Minibinder variants against a bacterial ankyrin repeat protein

A tryptophan on a strand of the target stands out in this binding site, which also includes a phenylalanine, a methionine, histidines and several basic side chains. The target is a bacterial ankyrin repeat domain-containing protein, and the sequence shown may be just one domain of it.

Target sequence: MTDKKKPLKADLVKQYVRVAHFDLKKVKELVTEEPRLINGTWDWGGGDFETAIGAAGHMGNQAIMNFLLSKGARINIFVAAAMGKLDLVKALLTAYPAQLKAKGPHKLSIMYHAKKGGKLAEPVVAYLESLGVKK

Starting minibinder, 91 residues: GEFLRRIISLLKKIADVYDVLAGDNAAIVELKFEGKKMTLLLNEEPEDGIVVVTVVNLEYLDPERIMERIAEYGYRVEEDDAEYIIYDHNQ

Here is the predicted structure of the unmutated complex.
């Protein structure tokens, strides 16, 4: 049992972010046992911070992203792109056009995330192309 | 799949691999190569016969030499933006 006032152990947070890349079952187990992990973030070094949902995002893992959102994870433009949420991506880029050049975990672009989203995210790919983005 | 496992095995031969977390078609490999620690994210696309490598914290690390070592085993390796693509031998 973990004291609610103390930070979660760093190795637990690292494990959580690592498994969020491809292991839905382990993600469910970890979040169920420790709900405070939901927005857990790992510092890979060099300013490369990654949340669990961000990990699922650049992997294009719809099942993990959906599960984490259902448990209250914060969404961002990169996850929205990977999930094909065109209206959300449009709203954010209309309000903050400079975000078109923003980079997610591992310096991966919005377009990279959209392409990893597969067929579901094709409308986002097309939208980004209409703005002049090639990659 | 089988190609991903072969690449992980190769990494163990050419580097000091000290942690592996693997699923069916993806892995996180932590290793030391030529005195430097690096983390590789491997994503297998079995239908295309490739393993795509993303290097965590790329700006701090130079992966070119470890990719050259992989190519020395006969694999075609291509760099595309932030990724390295390793092709199965097709043989």
């Amino acid at each position: 049992m973990t004291d609610k006032k103390k930070p979660l152990k760093a190795d637990l947070v690292k494990q959580y972010v690592r498994v969020a890349h491809f292991d839905l079952k382990k993600v469910k187990e970890l979040v169920t046992e420790e709900p405070r992990l939901i927005n857990g973030t790992w510092d890979w070094g060099g300013g490369d911070f990654e949340t669990a949902i961000g990990a699922a995002g650049h992997m294009g893992n719809q099942a993990i992203m959906n599960f984490l959102l259902s448990k209250g994870a914060r969404i961002n433009i990169f996850v929205a792109a990977a999930m094909g949420k065109l209206d959300l991506v449009k709203a954010l880029l209309t309000a903050y056009p400079a975000q078109l050049k923003a980079k997610g975990p591992h310096k991966l672009s919005i377009m990279y995330h959209a392409k990893k989203g597969g067929k579901l995210a094709e409308p986002v790919v097309a939208y980004l192309e209409s703005l002049g983005v090639k990659k | 799949g089988e190609f991903l496992r072969r690449i992980i095995s190769l990494l163990k031969k050419i580097a000091d691999v000290y942690d592996v977390l693997a699923g069916d078609n993806a892995a996180i490999v932590e290793l030391k190569f030529e005195g430097k620690k690096m983390t590789l994210l491997l994503n297998e696309e079995p239908e295309d016969g490739i393993v795509v490598v993303t290097v965590v914290n790329l700006e701090y690390l130079d992966p070119e030499r470890i990719m050259e070592r992989i190519a020395e085993y006969g694999y075609r390796v291509e760099e595309d933006d932030a990724e390295y693509i390793i092709y199965d031998h097709n043989q």

The binder meets the target mainly through its strands. Binder D19 forms a salt bridge with target R18, and binder E30 pairs with both K14 and R18. Binder L21, A26 and I28 gather around target F22. On the binder's third strand, L41 rests against target H21 and N43 against target M59. Binder V56, in a loop, lies against the target's tryptophan, W44, and its H106, while binder E83 hydrogen-bonds to target Y112.

Each mutant is made from the best design so far, called the template, and is compared with it. All structures and outcomes here are computed predictions, and none has been checked by experiment.

The binder mutation L21D is computed to be neutral, so the starting design remains the template. The leucine, on the first strand, lies against target R18 and F22. Aspartate keeps the F22 contact and forms a salt bridge with R18, and binder T39 comes to rest on target W44. The new charge pair may simply offset the loss of nonpolar surface.

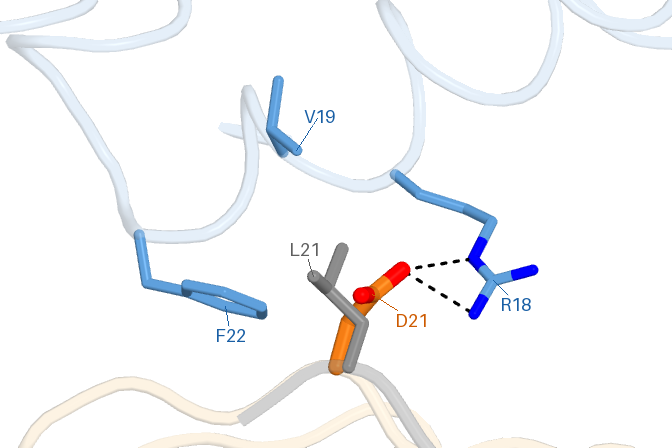
Binder mutation L21D, with the old side chain in gray, the new one in orange, and target R18, V19 and F22 in blue. Here and below, any dashes link polar atoms that lie close in one sampled model; the text counts only contacts that most of the models share.

For E59L the computed effect is also neutral, and the mutation is set aside. The glutamate sits in a binder loop and has no steady partner on the target, while leucine only grazes target K107. Elsewhere, binder T39 meets target W44 and binder N57 gains a backbone hydrogen bond to target D48, without evident benefit.

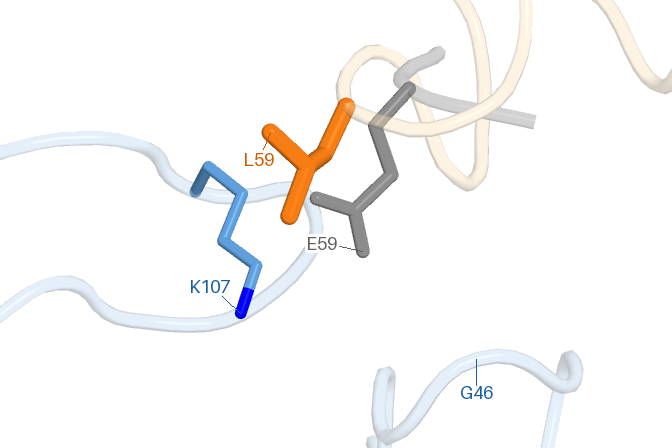
Binder mutation E59L, shown with target G46 and K107.

L41I is computed to be strongly favorable, and this mutant becomes the template. Leucine at this third-strand position contacts target H21 alone, whereas isoleucine reaches H21, H58 and H106. Other binder residues engage too: T39 with target W44, T54 with target H106, and N57 through a hydrogen bond to the backbone of target G45. The two side chains are the same size, so shape is the likely cause. Isoleucine branches at the beta carbon, which suits a strand and may place its nonpolar surface better among the histidine rings.

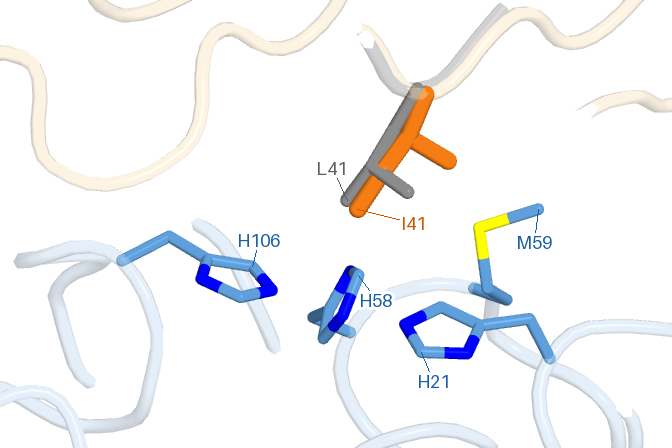
Binder mutation L41I among target H21, H58, M59 and H106.

A27I, on the second strand, is computed to be unfavorable and is dropped. The alanine brushes target F22, but isoleucine finds no steady contact. Binder N57 gains a backbone hydrogen bond to target D48, yet binder I41 loses target H21 and binder N43 loses target M59. The added bulk may shift how the neighboring strand sits on the target.

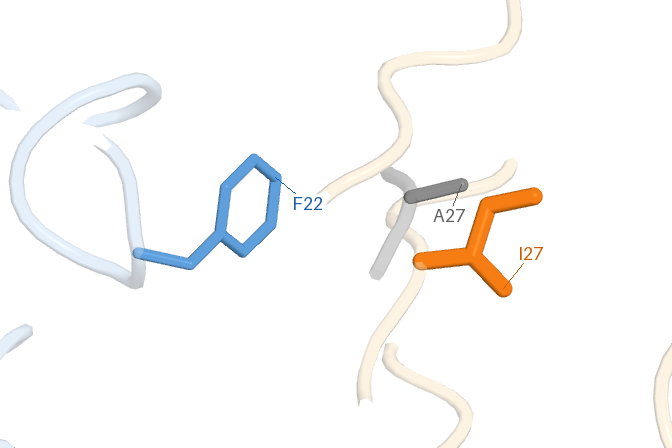
Binder mutation A27I, with target F22.

With N43Q, the change is computed to be favorable, and it joins L41I in the template. The asparagine, on the third strand, simply rests against target M59. Glutamine keeps that contact and adds hydrogen bonds to the M59 backbone and to target K116. Its extra methylene probably lets the same amide group reach partners that are too distant for asparagine.

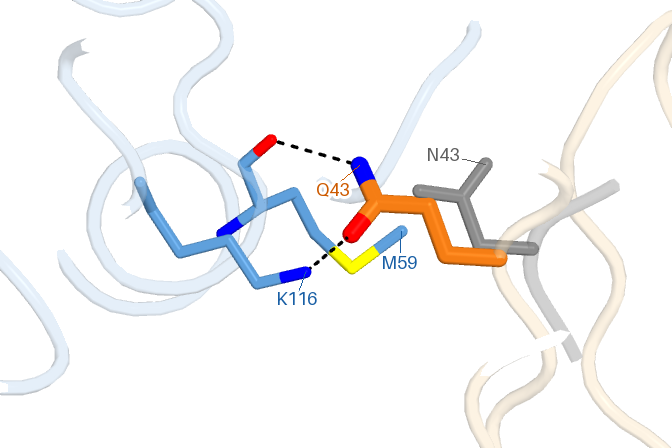
Binder mutation N43Q beside target M59 and K116.

The loop mutation D81Y is computed to make little difference, leaving the template as it is. Aspartate touches target K135. Tyrosine retains that contact, spreads onto target S109 and Y112, and hydrogen-bonds to the S109 backbone. The contacts do not explain why this wider footprint brings no gain.

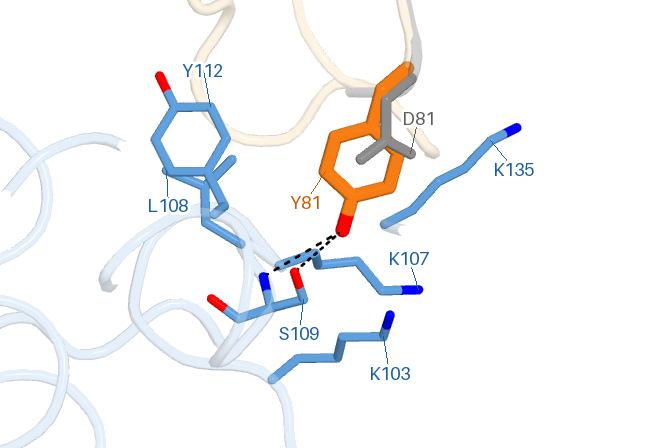
Binder mutation D81Y, with target K103, K107, L108, S109, Y112 and K135.

E59Q is computed to be neutral and is not carried forward. Glutamate and glutamine both make only glancing contact with target G46 and K107. With the side chain so loosely engaged in this template, its charge appears to matter little.

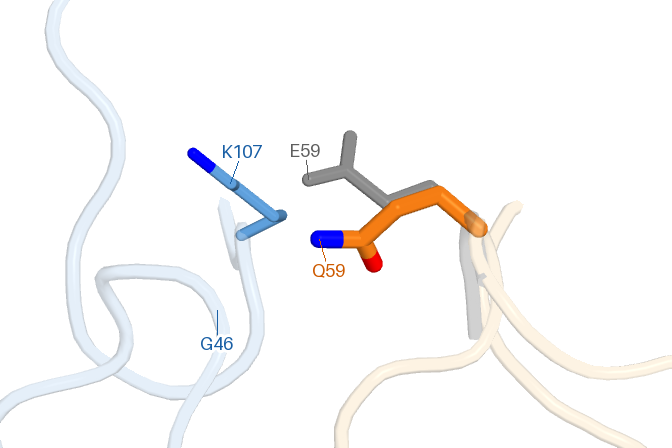
Binder mutation E59Q near target G46 and K107.

Made in the template that now carries Q43, A27I is computed to be strongly unfavorable, and the alanine stays. Either side chain only skims target F22, so the visible changes lie elsewhere. Binder I41 loses target H21, and binder Q43 loses its hydrogen bond to the backbone of target M59. Positions 41 and 43 suffer in both A27I mutants, which supports the idea that bulk here disturbs the third strand indirectly.

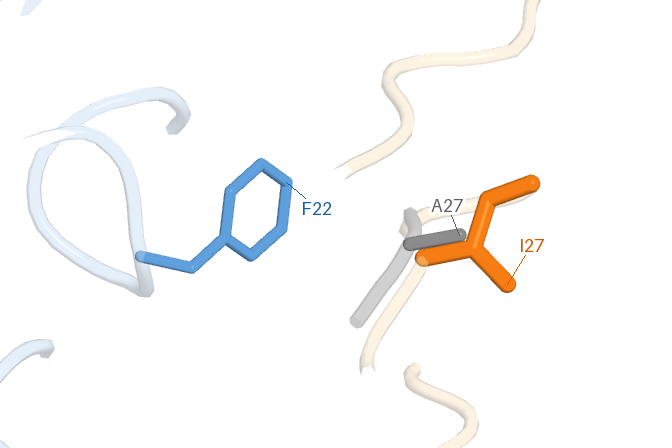
Binder mutation A27I, drawn alongside target F22.

A neutral result is computed for A22L, which is not kept. This first-strand binder position has only marginal contact with target F22, whether it holds alanine or leucine. The extra nonpolar surface seems to find nothing more to cover.

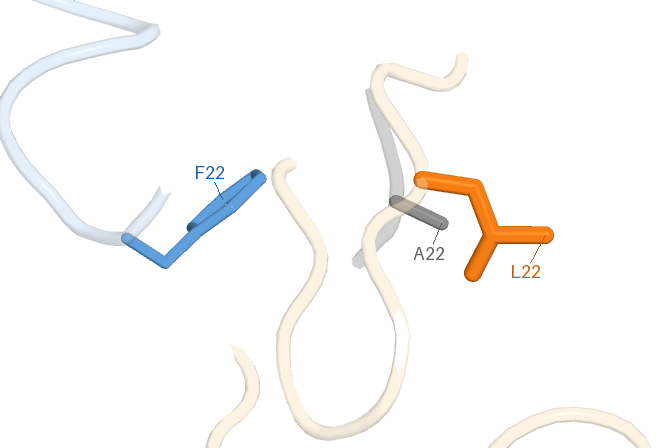
Binder mutation A22L, shown with target F22.

The A26I mutation is computed to be strongly unfavorable, so the template is unchanged. Alanine, on the second strand, sits directly against target F22. Isoleucine keeps F22 and extends to target M59, but binder Q43 loses its hydrogen bond to the M59 backbone. A plausible reading is that a methyl group already fits this space, and the larger side chain crowds out a more useful polar interaction.

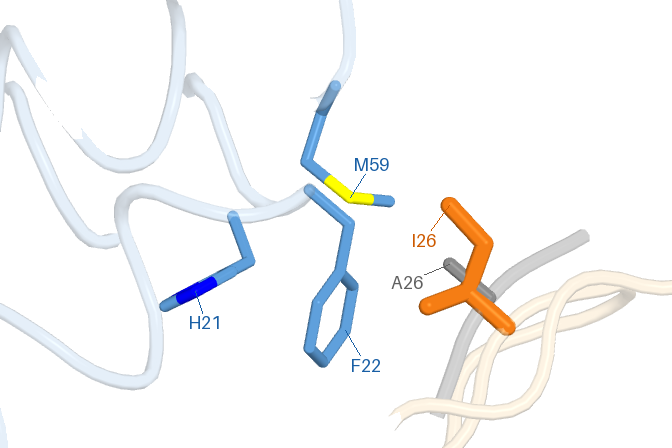
Binder mutation A26I beside target H21, F22 and M59.

L42M is computed to have essentially no effect, and leucine is retained. Both side chains make only slight contact with target M59. Side chains alternate between the faces of a strand, so binder residue 42 probably points away from the surface that I41 and Q43 present to the target.

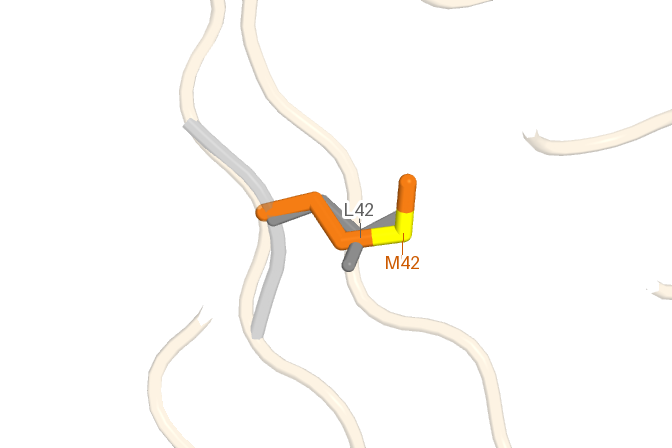
Binder mutation L42M, with no target residue near enough to be drawn.

V56P is computed to be favorable, and the template now carries it along with L41I and N43Q. Proline lies against target W44 and H106 just as valine does, but its neighbors adjust. Binder T54 moves from target H106 to L108. Binder N57 gives up a hydrogen bond to the backbone of target W44, settles against target G45 and gains a backbone hydrogen bond to target D48. Proline restricts the backbone, and it may hold this loop in a shape that suits the target's strand residues.

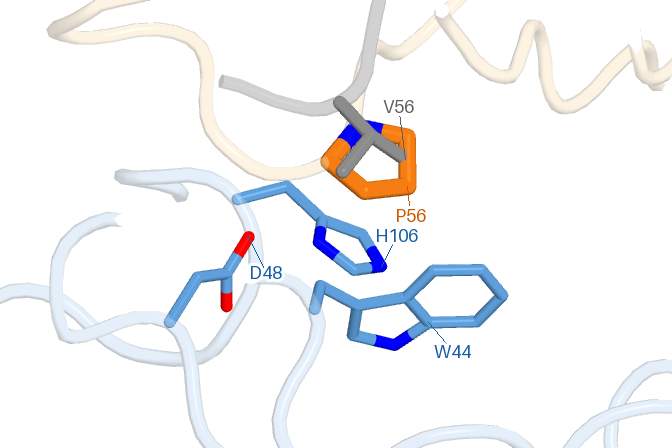
Binder mutation V56P, with target W44, D48 and H106.

On the first strand, L21I is computed to be neutral and is not adopted. Isoleucine covers the same target residues as leucine, namely R18, V19 and F22, although binder I28 loses its contact with F22. The same swap matters greatly at binder position 41, which suggests that this patch is less selective about shape.

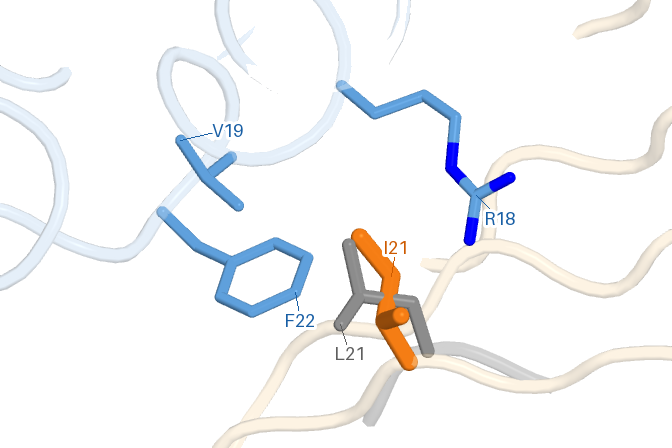
Binder mutation L21I against target R18, V19 and F22.

The computed outcome of V52H is neither favorable nor unfavorable, so valine stays. From the fourth strand, valine lightly touches target Y112 and K116, and histidine keeps only a faint contact with K116. Binder E45 loses its salt bridge to K116 at no apparent cost, so that charge pair may contribute little.

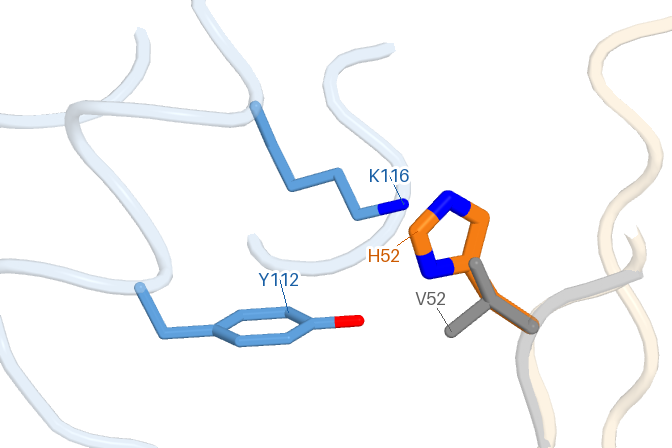
Binder mutation V52H near target Y112 and K116.

Q43Y is computed to be unfavorable, and the template keeps its glutamine. Tyrosine still leans on target M59, but the hydrogen bonds to the M59 backbone and target K116 disappear. Binder I41, which also reaches M59 in this template, loses that contact. Asparagine and tyrosine both touch M59 without these bonds and both fare worse than glutamine, pointing to a well-placed amide as the useful feature.

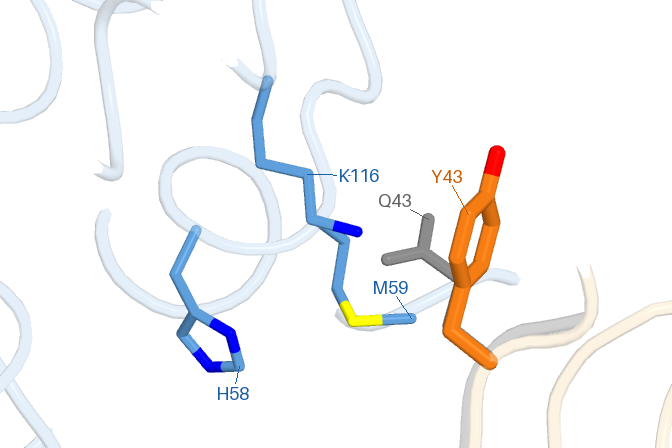
Binder mutation Q43Y, with target H58, M59 and K116.

For L21M, no real change is computed, and the mutation is left out. Methionine reproduces the leucine's contacts with target R18, V19 and F22. Together with the aspartate and isoleucine mutants, this suggests a tolerant position despite its place in the interface.

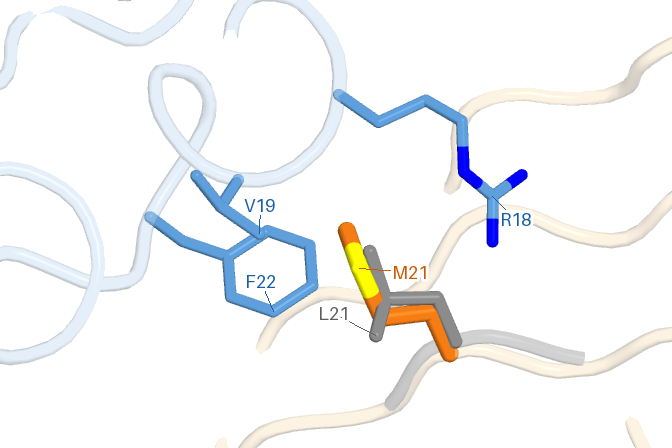
Binder mutation L21M beside target R18, V19 and F22.

The mutation I41T is computed to be unfavorable and is discarded. In the template, isoleucine contacts target H21, H58, M59 and H106, whereas threonine holds on to M59 alone. Threonine is also beta-branched, but it is smaller and polar. Branching alone therefore seems insufficient, and reaching the histidines probably takes isoleucine's nonpolar bulk as well as its shape.

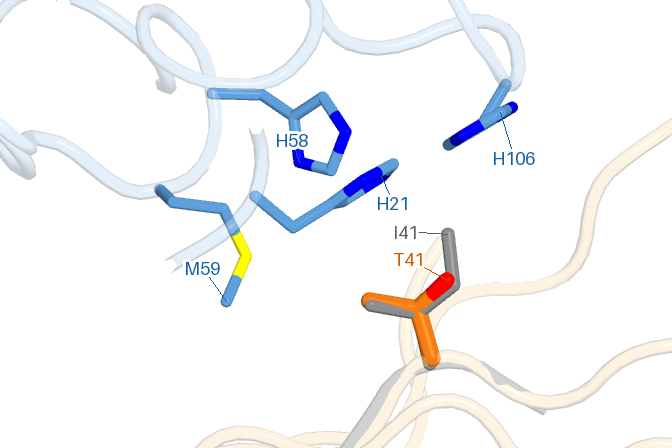
Binder mutation I41T among target H21, H58, M59 and H106.

Next to the binder's loop proline, N57T is computed to be unfavorable, so asparagine remains. Threonine preserves the asparagine's contact with target G45 and its backbone hydrogen bond to target D48, and it even adds hydrogen bonds to the backbone of target W44 and G45. These contacts do not account for the result, and they show that more hydrogen bonds need not mean a better design.

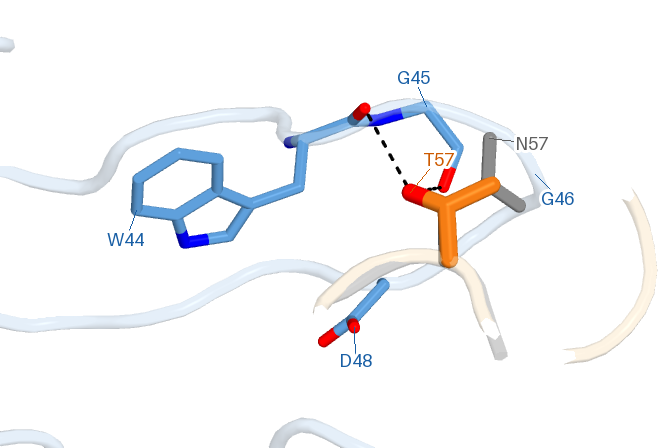
Binder mutation N57T, with target W44, G45, G46 and D48.

Y60E is computed to be neutral, and the template stands. The tyrosine, in a binder loop, lies against target G46, which glutamate scarcely reaches. The ring's contact with this glycine appears to be dispensable.

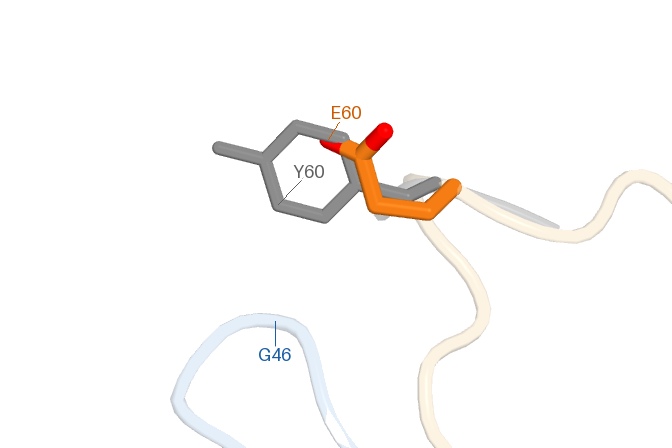
Binder mutation Y60E near target G46.

The best design overall carries L41I, N43Q and V56P, a combination computed to be strongly favorable relative to the start, and its interface is predicted with confidence.

Final sequence: GEFLRRIISLLKKIADVYDVLAGDNAAIVELKFEGKKMTLILQEEPEDGIVVVTVPNLEYLDPERIMERIAEYGYRVEEDDAEYIIYDHNQ

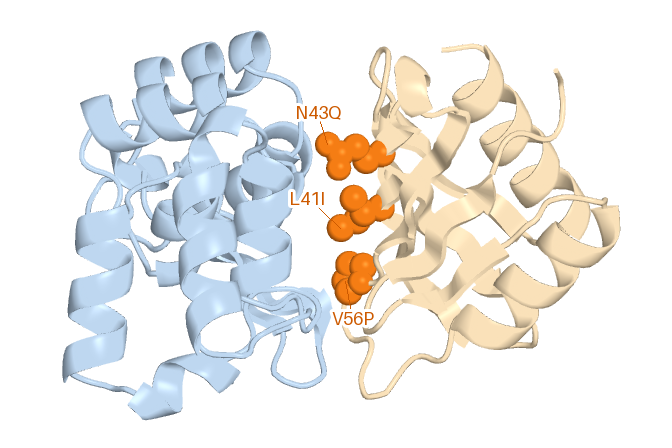
The whole final complex, with the target in pale blue, the binder in pale orange, and the side chains that differ from the start as orange spheres.

For this target, the predictions favor a binder whose third strand fits closely against the histidines and methionine of the site. Binder position 41 does best with the branched, nonpolar isoleucine, set among target H21, H58, M59 and H106. Position 43 does best with glutamine, whose amide reaches the backbone of target M59 and target K116. In the binder loop, the preference is for proline at 56, against target W44 and H106, followed by asparagine at 57 beside target G45 and D48.

Around this center, the modelled interface covers target F22 with the nonpolar binder residues L21, A26 and I28. Acidic side chains meet the target's basic ones, as binder D19 and E30 do at target R18, though neither is varied here. Binder positions 21, 22, 42, 52, 59, 60 and 81 accept the substitutions tried with little computed change. The predictions favor keeping alanine at binder positions 26 and 27 and avoiding isoleucine there, and they also weigh against threonine at 41 or 57 and tyrosine at 43. Added contact is not expected to help when it comes at the expense of the interactions made by binder I41 and Q43.